# Shaping an antibody Fv against a Roseobacter DUF3223 domain

The target is a DUF3223 domain-containing protein from Roseobacter sp., possibly a single domain of it. Its site combines charged helical surfaces, adjoining loops and a few strand residues.

Target sequence: MARKIPVTVGGIEYESKKDAIEHFKKMLNRYDIGDRVSAGDQAELHELVKRHPEAEARIGTGVESFSVRDGDFGTQCFSITRLDGTTQNFSFRACI

Starting Fv: VH: DVQLQESGPSLVKPSQTLSLTCSVTGDSISGRGWSWIRKFPGNRLEYMGFVRRGDITFYNPSLKSRISITRDTSKNQYYLDLNSVTTEDTATYYCANRSLEYWGQGTLVTVSA VL: DIVLTQSPATLSVTPGNSVSLSCRASQSVKDVLHWYQQKSHESPRLLIKYANELESGIPSRFSGSGSGTDFTLSINSVETEDFGMYFCQQNYDLPYTFGGGTKLEIK

The predicted pose of the binder on its target:
Amino acid sequence: MARKIPVTVGGIEYESKKDAIEHFKKMLNRYDIGDRVSAGDQAELHELVKRHPEAEARIGTGVESFSVRDGDFGTQCFSITRLDGTTQNFSFRACI
Amino acid sequence: DVQLQESGPSLVKPSQTLSLTCSVTGDSISGRGWSWIRKFPGNRLEYMGFVRRGDITFYNPSLKSRISITRDTSKNQYYLDLNSVTTEDTATYYCANRSLEYWGQGTLVTVSA
Amino acid sequence: DIVLTQSPATLSVTPGNSVSLSCRASQSVKDVLHWYQQKSHESPRLLIKYANELESGIPSRFSGSGSGTDFTLSINSVETEDFGMYFCQQNYDLPYTFGGGTKLEIK
Repeated sequence: MARKIPVTVGGIEYESKKDAIEHFKKMLNRYDIGDRVSAGDQAELHELVKRHPEAEARIGTGVESFSVRDGDFGTQCFSITRLDGTTQNFSFRACI
Repeated sequence: DVQLQESGPSLVKPSQTLSLTCSVTGDSISGRGWSWIRKFPGNRLEYMGFVRRGDITFYNPSLKSRISITRDTSKNQYYLDLNSVTTEDTATYYCANRSLEYWGQGTLVTVSA
Repeated sequence: DIVLTQSPATLSVTPGNSVSLSCRASQSVKDVLHWYQQKSHESPRLLIKYANELESGIPSRFSGSGSGTDFTLSINSVETEDFGMYFCQQNYDLPYTFGGGTKLEIK
């Protein structure tokens, strides 16, 4: 039986990667395409996106807000609206 | 502006299927999620379910297997089917987007013999 | 299901006075709690989303506060067009649920 490997995002510890994935999957699925993310969820996503392997490129000029947009294969994913008005999708799974 | 309009019968007999249409104008339904809600006599609101992109659905367990929500993107419409109705299904039925920001005007459906 | 309990059931107020309406969730919904107004013969109208975000076109006399399980809708200086039903609604967990409502009526 494998031990769980904790994951910490912005000071919040999840007992395993699976628990963190389920948390952000549930968060994502509360929104519809084009929705802007609530202030509380945006605070969590600010911490999450810093963990992305390509965080600097994804963040770009800086994060104005988060939203939900089209993802691959008919899915949806989180998206950054940058300070310069451009947008950038990112995978929450890649951040974990 | 997004507008939603319910249509369908106002009177349905017990054991029949209640079928409603929501017509959406001002935006395409294909990329977003769309809901049905009902308000019973006595002001109780119940979320019935949604259909969203990819024809993915959610149905309130309180409705068990009686409910079906479908869509036709070519007509910009989505539909409610509620099977085996009883007088307890008498309510005003609303269509709305999934985030419940835009609502139709509502249509009263009475289930009576 | 997450139960939303609204209090009071009825609130009588003279126009010009301020009121607060309560919504309590049976478990945490974080900030995913929304407020609606419904007047006679009308559909629900979104006032506040995510506990405290005023919807476009809603007068600034409306405000919301709270998180977790305890939420408040405040109306500063009630106007005659404000009378009607008020509902809280959560879409944190499925199924989404509504509170039982507070009737705001003229004193």

Antibody residues carry a VH or VL label, and unlabelled residues belong to the target. Numbering runs sequentially along each chain. All structures and binding changes here are computational predictions, unconfirmed by measurement.

In the starting model, VH meets the loop around D32 and reaches D70 and G74. VL faces K26, R30, Y31 and the stretch from S38 to E44. Each variant is built on and compared with the working design, the best so far.

## Around D70, R30 and S38

VH R32K/R53K (CDR-H1, H2) with VL D31S (CDR-L1) gives a poorer predicted binder and is set aside. VH K32 packs against D32, which the arginine only grazed. VH K53 keeps the D70 salt bridge but loses the packing and backbone hydrogen bond at G74. VL S31 gives up the aspartate's hydrogen bonds to S38 and the G40 backbone, and VL K30 loses its bridge to D41. No single swap can be blamed.

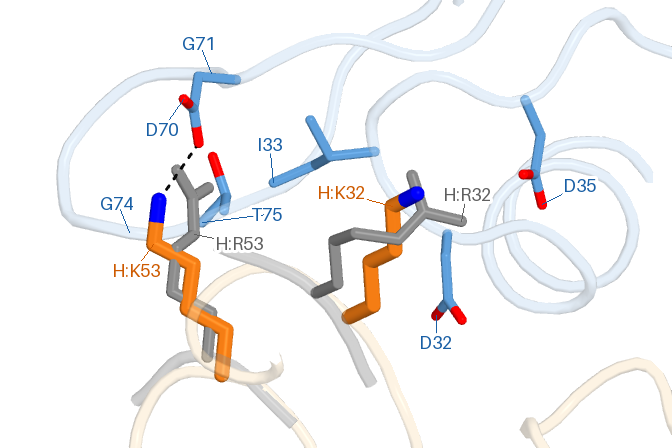
VH R53K and R32K near D32, D70 and G74, with old side chains gray, new ones orange and target residues blue. Only one of the repeated predictions is pictured each time, with dashes for its possible hydrogen bonds; the discussion ignores those that don't recur across predictions.

VL Y92E, in CDR-L3, is predicted to weaken binding and is not kept. The tyrosine packs against K26 and R30, whereas glutamate forms a salt bridge with R30. VL E53 gains a hydrogen bond to the A39 backbone, but VL D31 loses its bonds and VL K30 lets go of D41. Lysine and arginine have long nonpolar stems, and covering them with a ring may be worth more than an exposed ion pair.

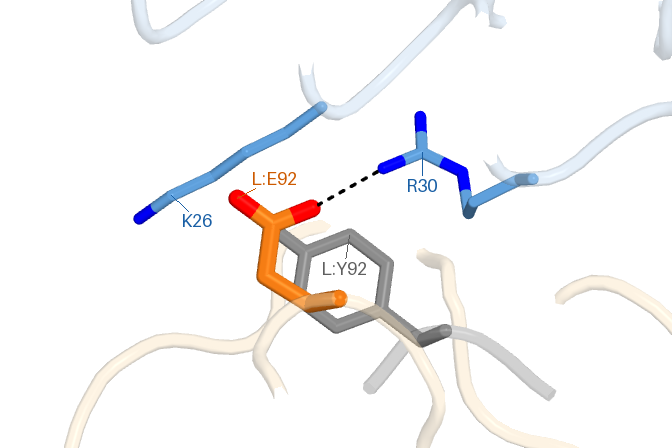
VL Y92E beside K26 and R30.

VL V32Q, in CDR-L1, outperforms in silico and becomes the working design. Valine only packs against R30. Glutamine preserves that packing and adds hydrogen bonds to Y31 and S38. The likely advantage is a longer side chain whose neutral amide reaches polar partners that valine cannot use.

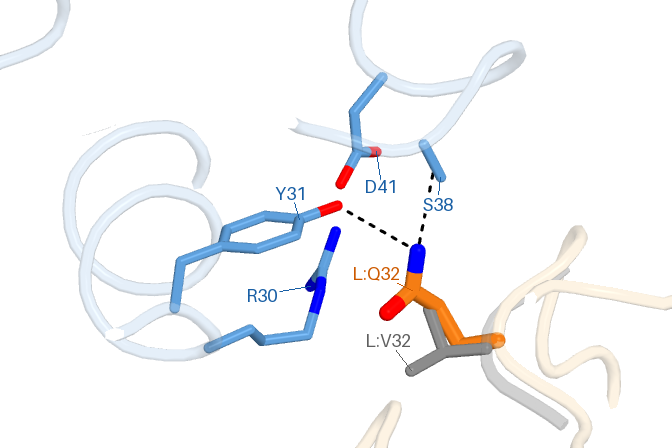
VL V32Q among R30, Y31, S38 and D41.

VL Y50R, in CDR-L2, is predicted to be strongly deleterious and is dropped. Tyrosine lies against Y31 and S38, while arginine retains only S38. VH R52 gains packing on Q76, but VL D31 loses its hydrogen bonds. A long, charged side chain seems to fit poorly here and to unsettle its neighbours.

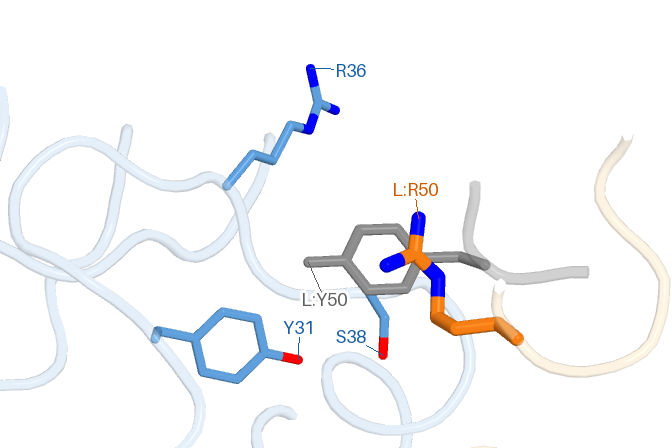
VL Y50R near Y31, R36 and S38.

## The D32 loop and the acidic helix

VH G33S/R98E (CDR-H1, H3) with VL K30D (CDR-L1) underperforms badly in silico and is discarded. In the working design, VH G33 bonds to D32 through its backbone, VH R98 packs on D32 and bonds to the N29 backbone, and VL K30 pairs with D41 and E44. The variant has no reliable pose, so its contacts are unknown. Repulsion is plausible, since both charge reversals put an acid where target acids lie.

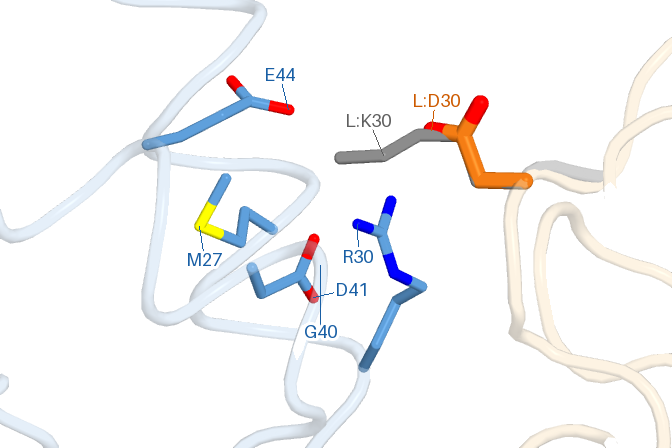
VL K30D, laid onto the earlier design's pose, near R30, D41 and E44.

VH R32I/G33K (CDR-H1) with VL D31T (CDR-L1) is a much poorer predicted binder and is also left behind. VH R32 only brushes D32 and I33, but VH G33 hydrogen-bonds to D32, and VL D31 to S38 and G40. No dependable complex emerges after the swaps. Lysine may crowd a spot where glycine lets the backbone approach closely, though its effect is not isolated.

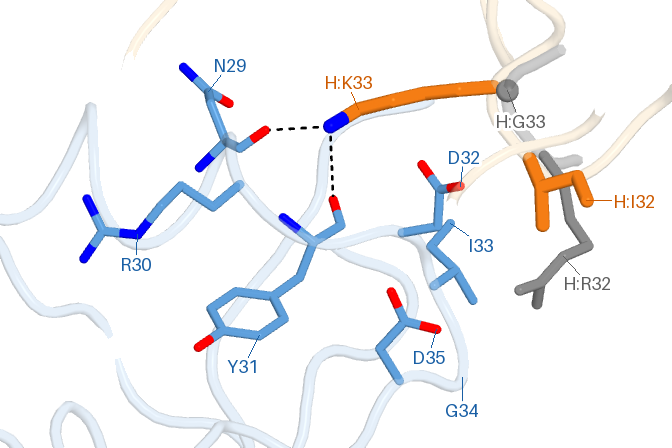
VH G33K and R32I beside the loop containing Y31, D32 and I33.

## The rim, from D35 to D70

VH F58Y/S99N (CDR-H2, H3) with VL L94K (CDR-L3) is predicted to strengthen binding, and all three swaps enter the working design. None of the old residues holds a steady contact, and neither does VH Y58 or VL K94. VH N99, however, hydrogen-bonds to D35, a natural partner for an amide donor. VH R32 also gains a salt bridge with D32, and VH R98 a hydrogen bond to Q76. The credit belongs to the set.

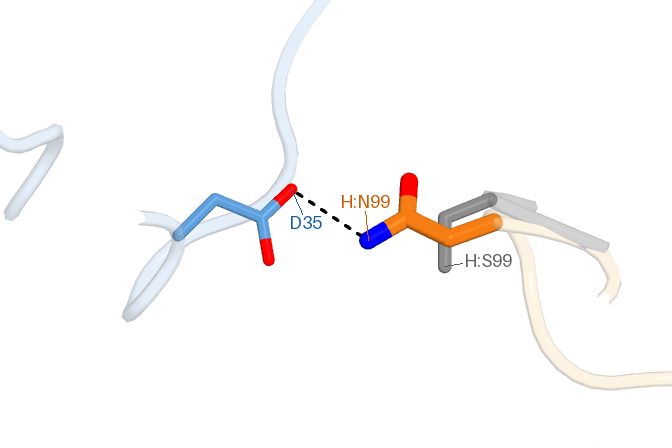
VH S99N next to D35.

VH N99S (CDR-H3) with VL D31E/Y96F (CDR-L1, L3) underperforms in silico, leaving the working design unchanged. Serine now makes the D35 bond too, so that bond does not require asparagine. VL E31 keeps the S38 and G40 bonds and adds packing on S38, while remaining near the like charge of D41. VL F96 loses a faint touch on N29, and VH R32 loses its bridge to D32. These modest changes do not clearly explain the result.

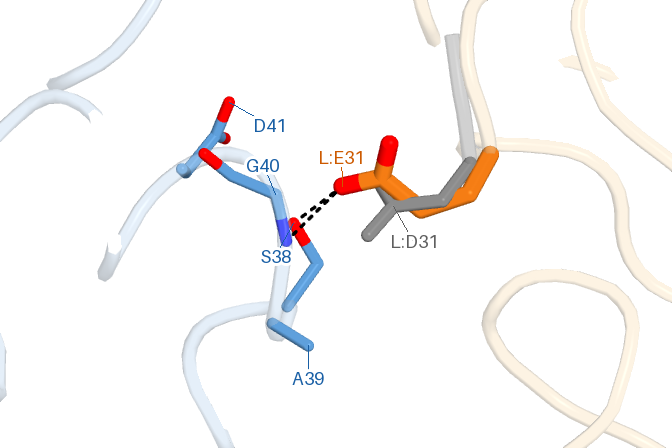
VL D31E beside S38, A39, G40 and D41.

VH R53N, in CDR-H2, is predicted to be neutral and is not adopted. The arginine's salt bridge with D70 disappears, and asparagine only skims D70 and G74. That ion pair apparently contributes little, perhaps because water solvates the separated charges about as well.

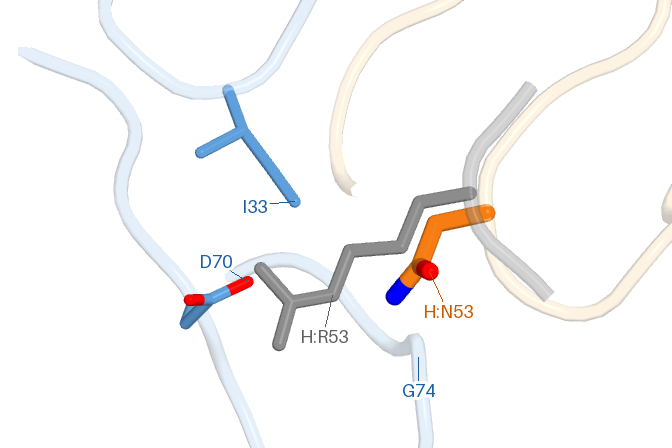
VH R53N near I33, D70 and G74.

## CDR-H3 and the surrounding loops

VH N99E (CDR-H3) with VL Y50W/D93E (CDR-L2, L3) is predicted to weaken binding greatly and is rejected. The original residues bond to D35, pack against Y31 and S38, and pair with K26, respectively. Their replacements cannot be placed with confidence. Glutamate could repel D35, and tryptophan could be too bulky beside Y31, but both explanations are conjecture.

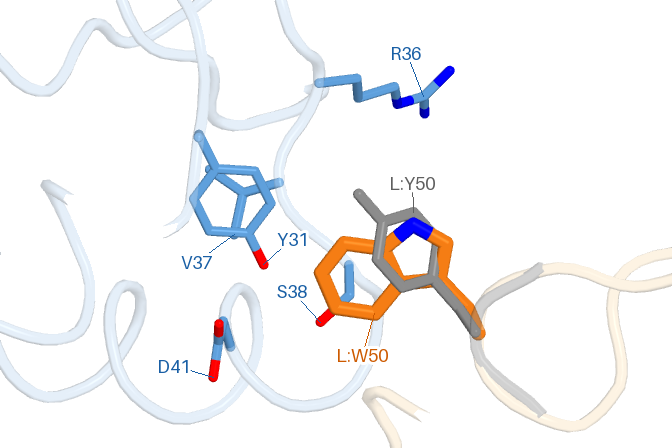
VL Y50W, laid onto the earlier design's pose, near Y31, R36 and S38.

VH R98H (CDR-H3) with VL K30L/Y92Q (CDR-L1, L3) is a far poorer predicted binder and goes no further. VH R98 engages D32, Q76 and the backbone of N29 and Y31. VL K30 pairs with D41 and E44, and VL Y92 covers K26 and R30. The variant yields no trustworthy pose, perhaps because it disturbs all these patches together.

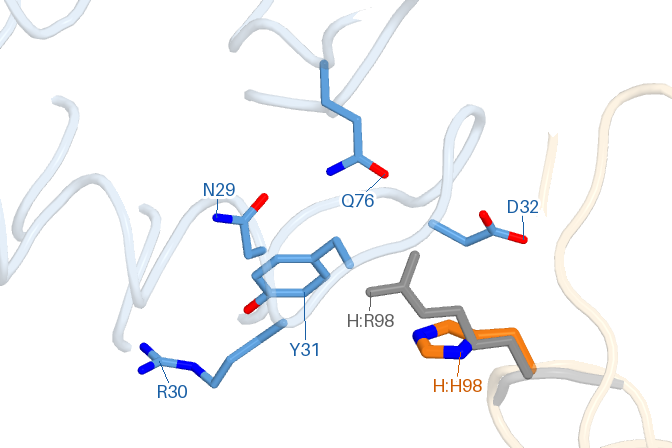
VH R98H, laid onto the earlier design's pose, near N29, Y31, D32 and Q76.

For VH R32Y (CDR-H1) with VL K30S/Y96L (CDR-L1, L3), the predicted effect is strongly deleterious, so the working design stands. The Fv adopts a different pose. VH Y32 has no stable contact, whereas arginine paired with D32 and D35 and bonded to the I33 backbone. VL S30 trades the bridges to D41 and E44 for glancing contact with S38, A39 and G40, and VL L96 no longer brushes N29. Removing positive charges from both acidic patches may explain the shift.

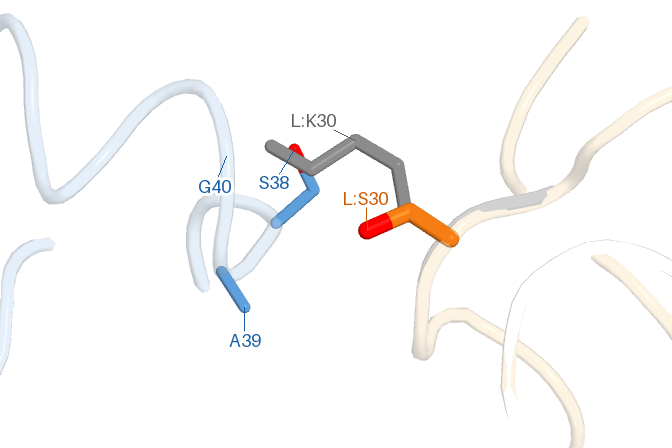
VL K30S near S38, A39 and G40, with the old binder laid onto the new pose.

VH R98F (CDR-H3) with VL Y50A/D93E (CDR-L2, L3) is a better predicted binder and becomes the working design. Phenylalanine gives up the arginine's polar contacts and packs against Y31 and D32. Meanwhile VH R52 takes over the D32 salt bridge and the backbone bonds to N29 and Y31, and VH R32 loses its bridges. VL A50 leaves Y31 and only grazes S38, while VL E93 reduces the K26 bridge to a light touch.

The interface seems to redistribute its jobs, with another ring covering Y31 and another arginine serving D32. The swaps cannot be credited separately, but a tyrosine at VL 50 is evidently dispensable in this setting.

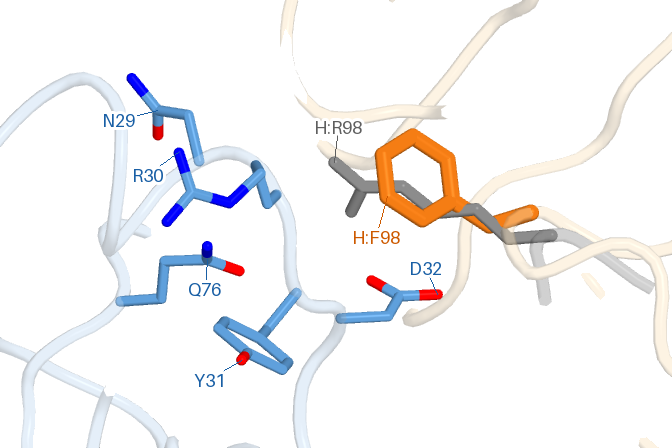
VH R98F among N29, Y31, D32 and Q76.

## The contacts around Y31

VH R32E/G33D (CDR-H1) with VL D31W (CDR-L1) underperforms severely in silico and is not retained. The swaps replace an arginine that now only brushes the target, the glycine bonded to D32, and the aspartate bonded to S38 and G40. No pose is convincing. Added acids near D32 and a bulky ring near G40 are both plausible causes.

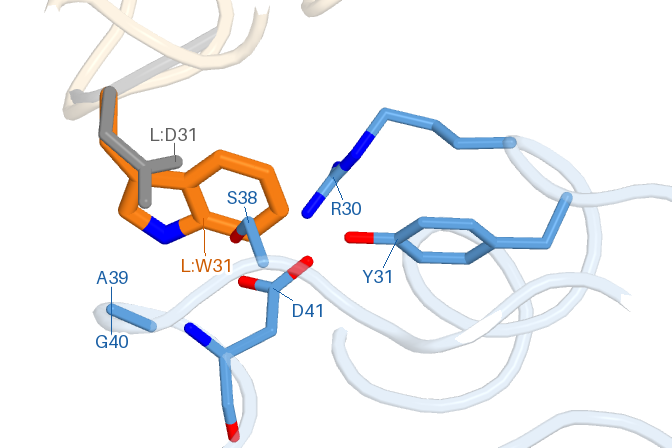
VL D31W, laid onto the earlier design's pose, near S38, A39, G40 and D41.

VH G31Y (CDR-H1) with VL Q32D/N91Y (CDR-L1, L3) is predicted to weaken binding sharply and is set aside. VH G31 lies lightly against D32 and I33, and VL N91 against R30. VL Q32 packs on R30 and bonds to S38. The variant's placement is uncertain. The new rings may lack room, and the shorter aspartate would bring negative charge near D41.

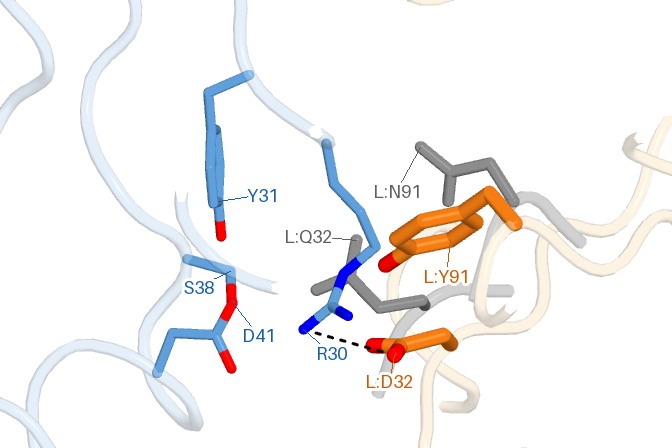
VL Q32D and N91Y around R30, Y31, S38 and D41.

VH F98I, in CDR-H3, gives a much poorer predicted binder, so phenylalanine stays. Isoleucine still packs against D32 but loses Y31. This lone swap suggests that hydrophobicity is not enough, and that the ring's reach and flat face matter.

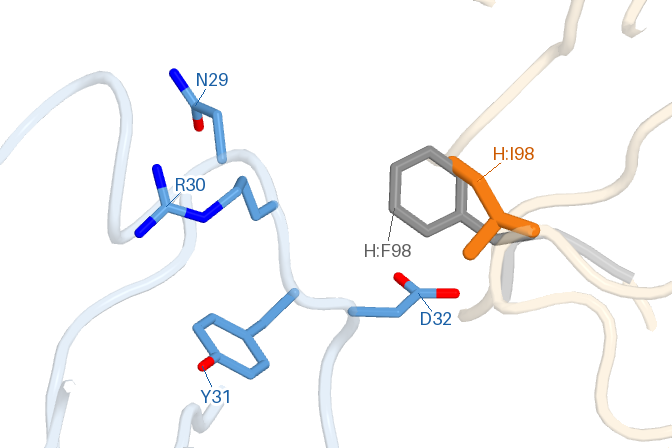
VH F98I beside N29, R30, Y31 and D32.

## The whole interface

The best design carries VH F58Y/R98F/S99N and VL V32Q/Y50A/D93E/L94K. It is a far better predicted binder than the starting Fv, and its interface is modelled with confidence.

Final Fv: VH: DVQLQESGPSLVKPSQTLSLTCSVTGDSISGRGWSWIRKFPGNRLEYMGFVRRGDITYYNPSLKSRISITRDTSKNQYYLDLNSVTTEDTATYYCANFNLEYWGQGTLVTVSA VL: DIVLTQSPATLSVTPGNSVSLSCRASQSVKDQLHWYQQKSHESPRLLIKAANELESGIPSRFSGSGSGTDFTLSINSVETEDFGMYFCQQNYEKPYTFGGGTKLEIK

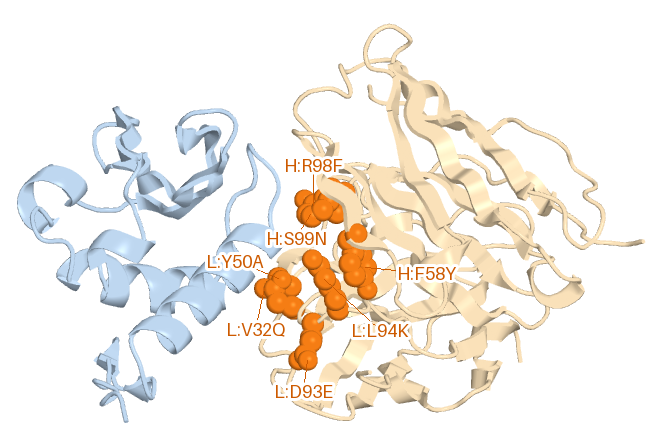
The final complex, with the target pale blue, the binder pale orange and side chains that differ from the start as orange spheres.

The predictions favor an interface centred on the target's N29 to D32 segment. In this arrangement VH 98 needs phenylalanine rather than isoleucine to cover Y31, while VH R52 supplies a positive charge for D32 and hydrogen bonds to Q76 and the N29 and Y31 backbone. Glutamine at VL 32 packs on R30 and bonds to S38, and tyrosine at VL 92 is preferred over an acid against R30. The swaps at VH 98, VL 32 and VL 92 made singly give the clearest evidence.

Around that centre, the predictions favor glycine at VH 33, a neutral hydrogen-bond donor at VH 99 for D35, lysine at VL 30 for E44, and aspartate at VL 31 for S38 and G40. These preferences are less certain because they come from combined swaps. The salt bridges to D70 and K26 appear expendable.

The models argue against arginine at VL 50 and, more tentatively, against new acids facing D32, D35, D41 or E44 and bulky side chains where the loops approach closely.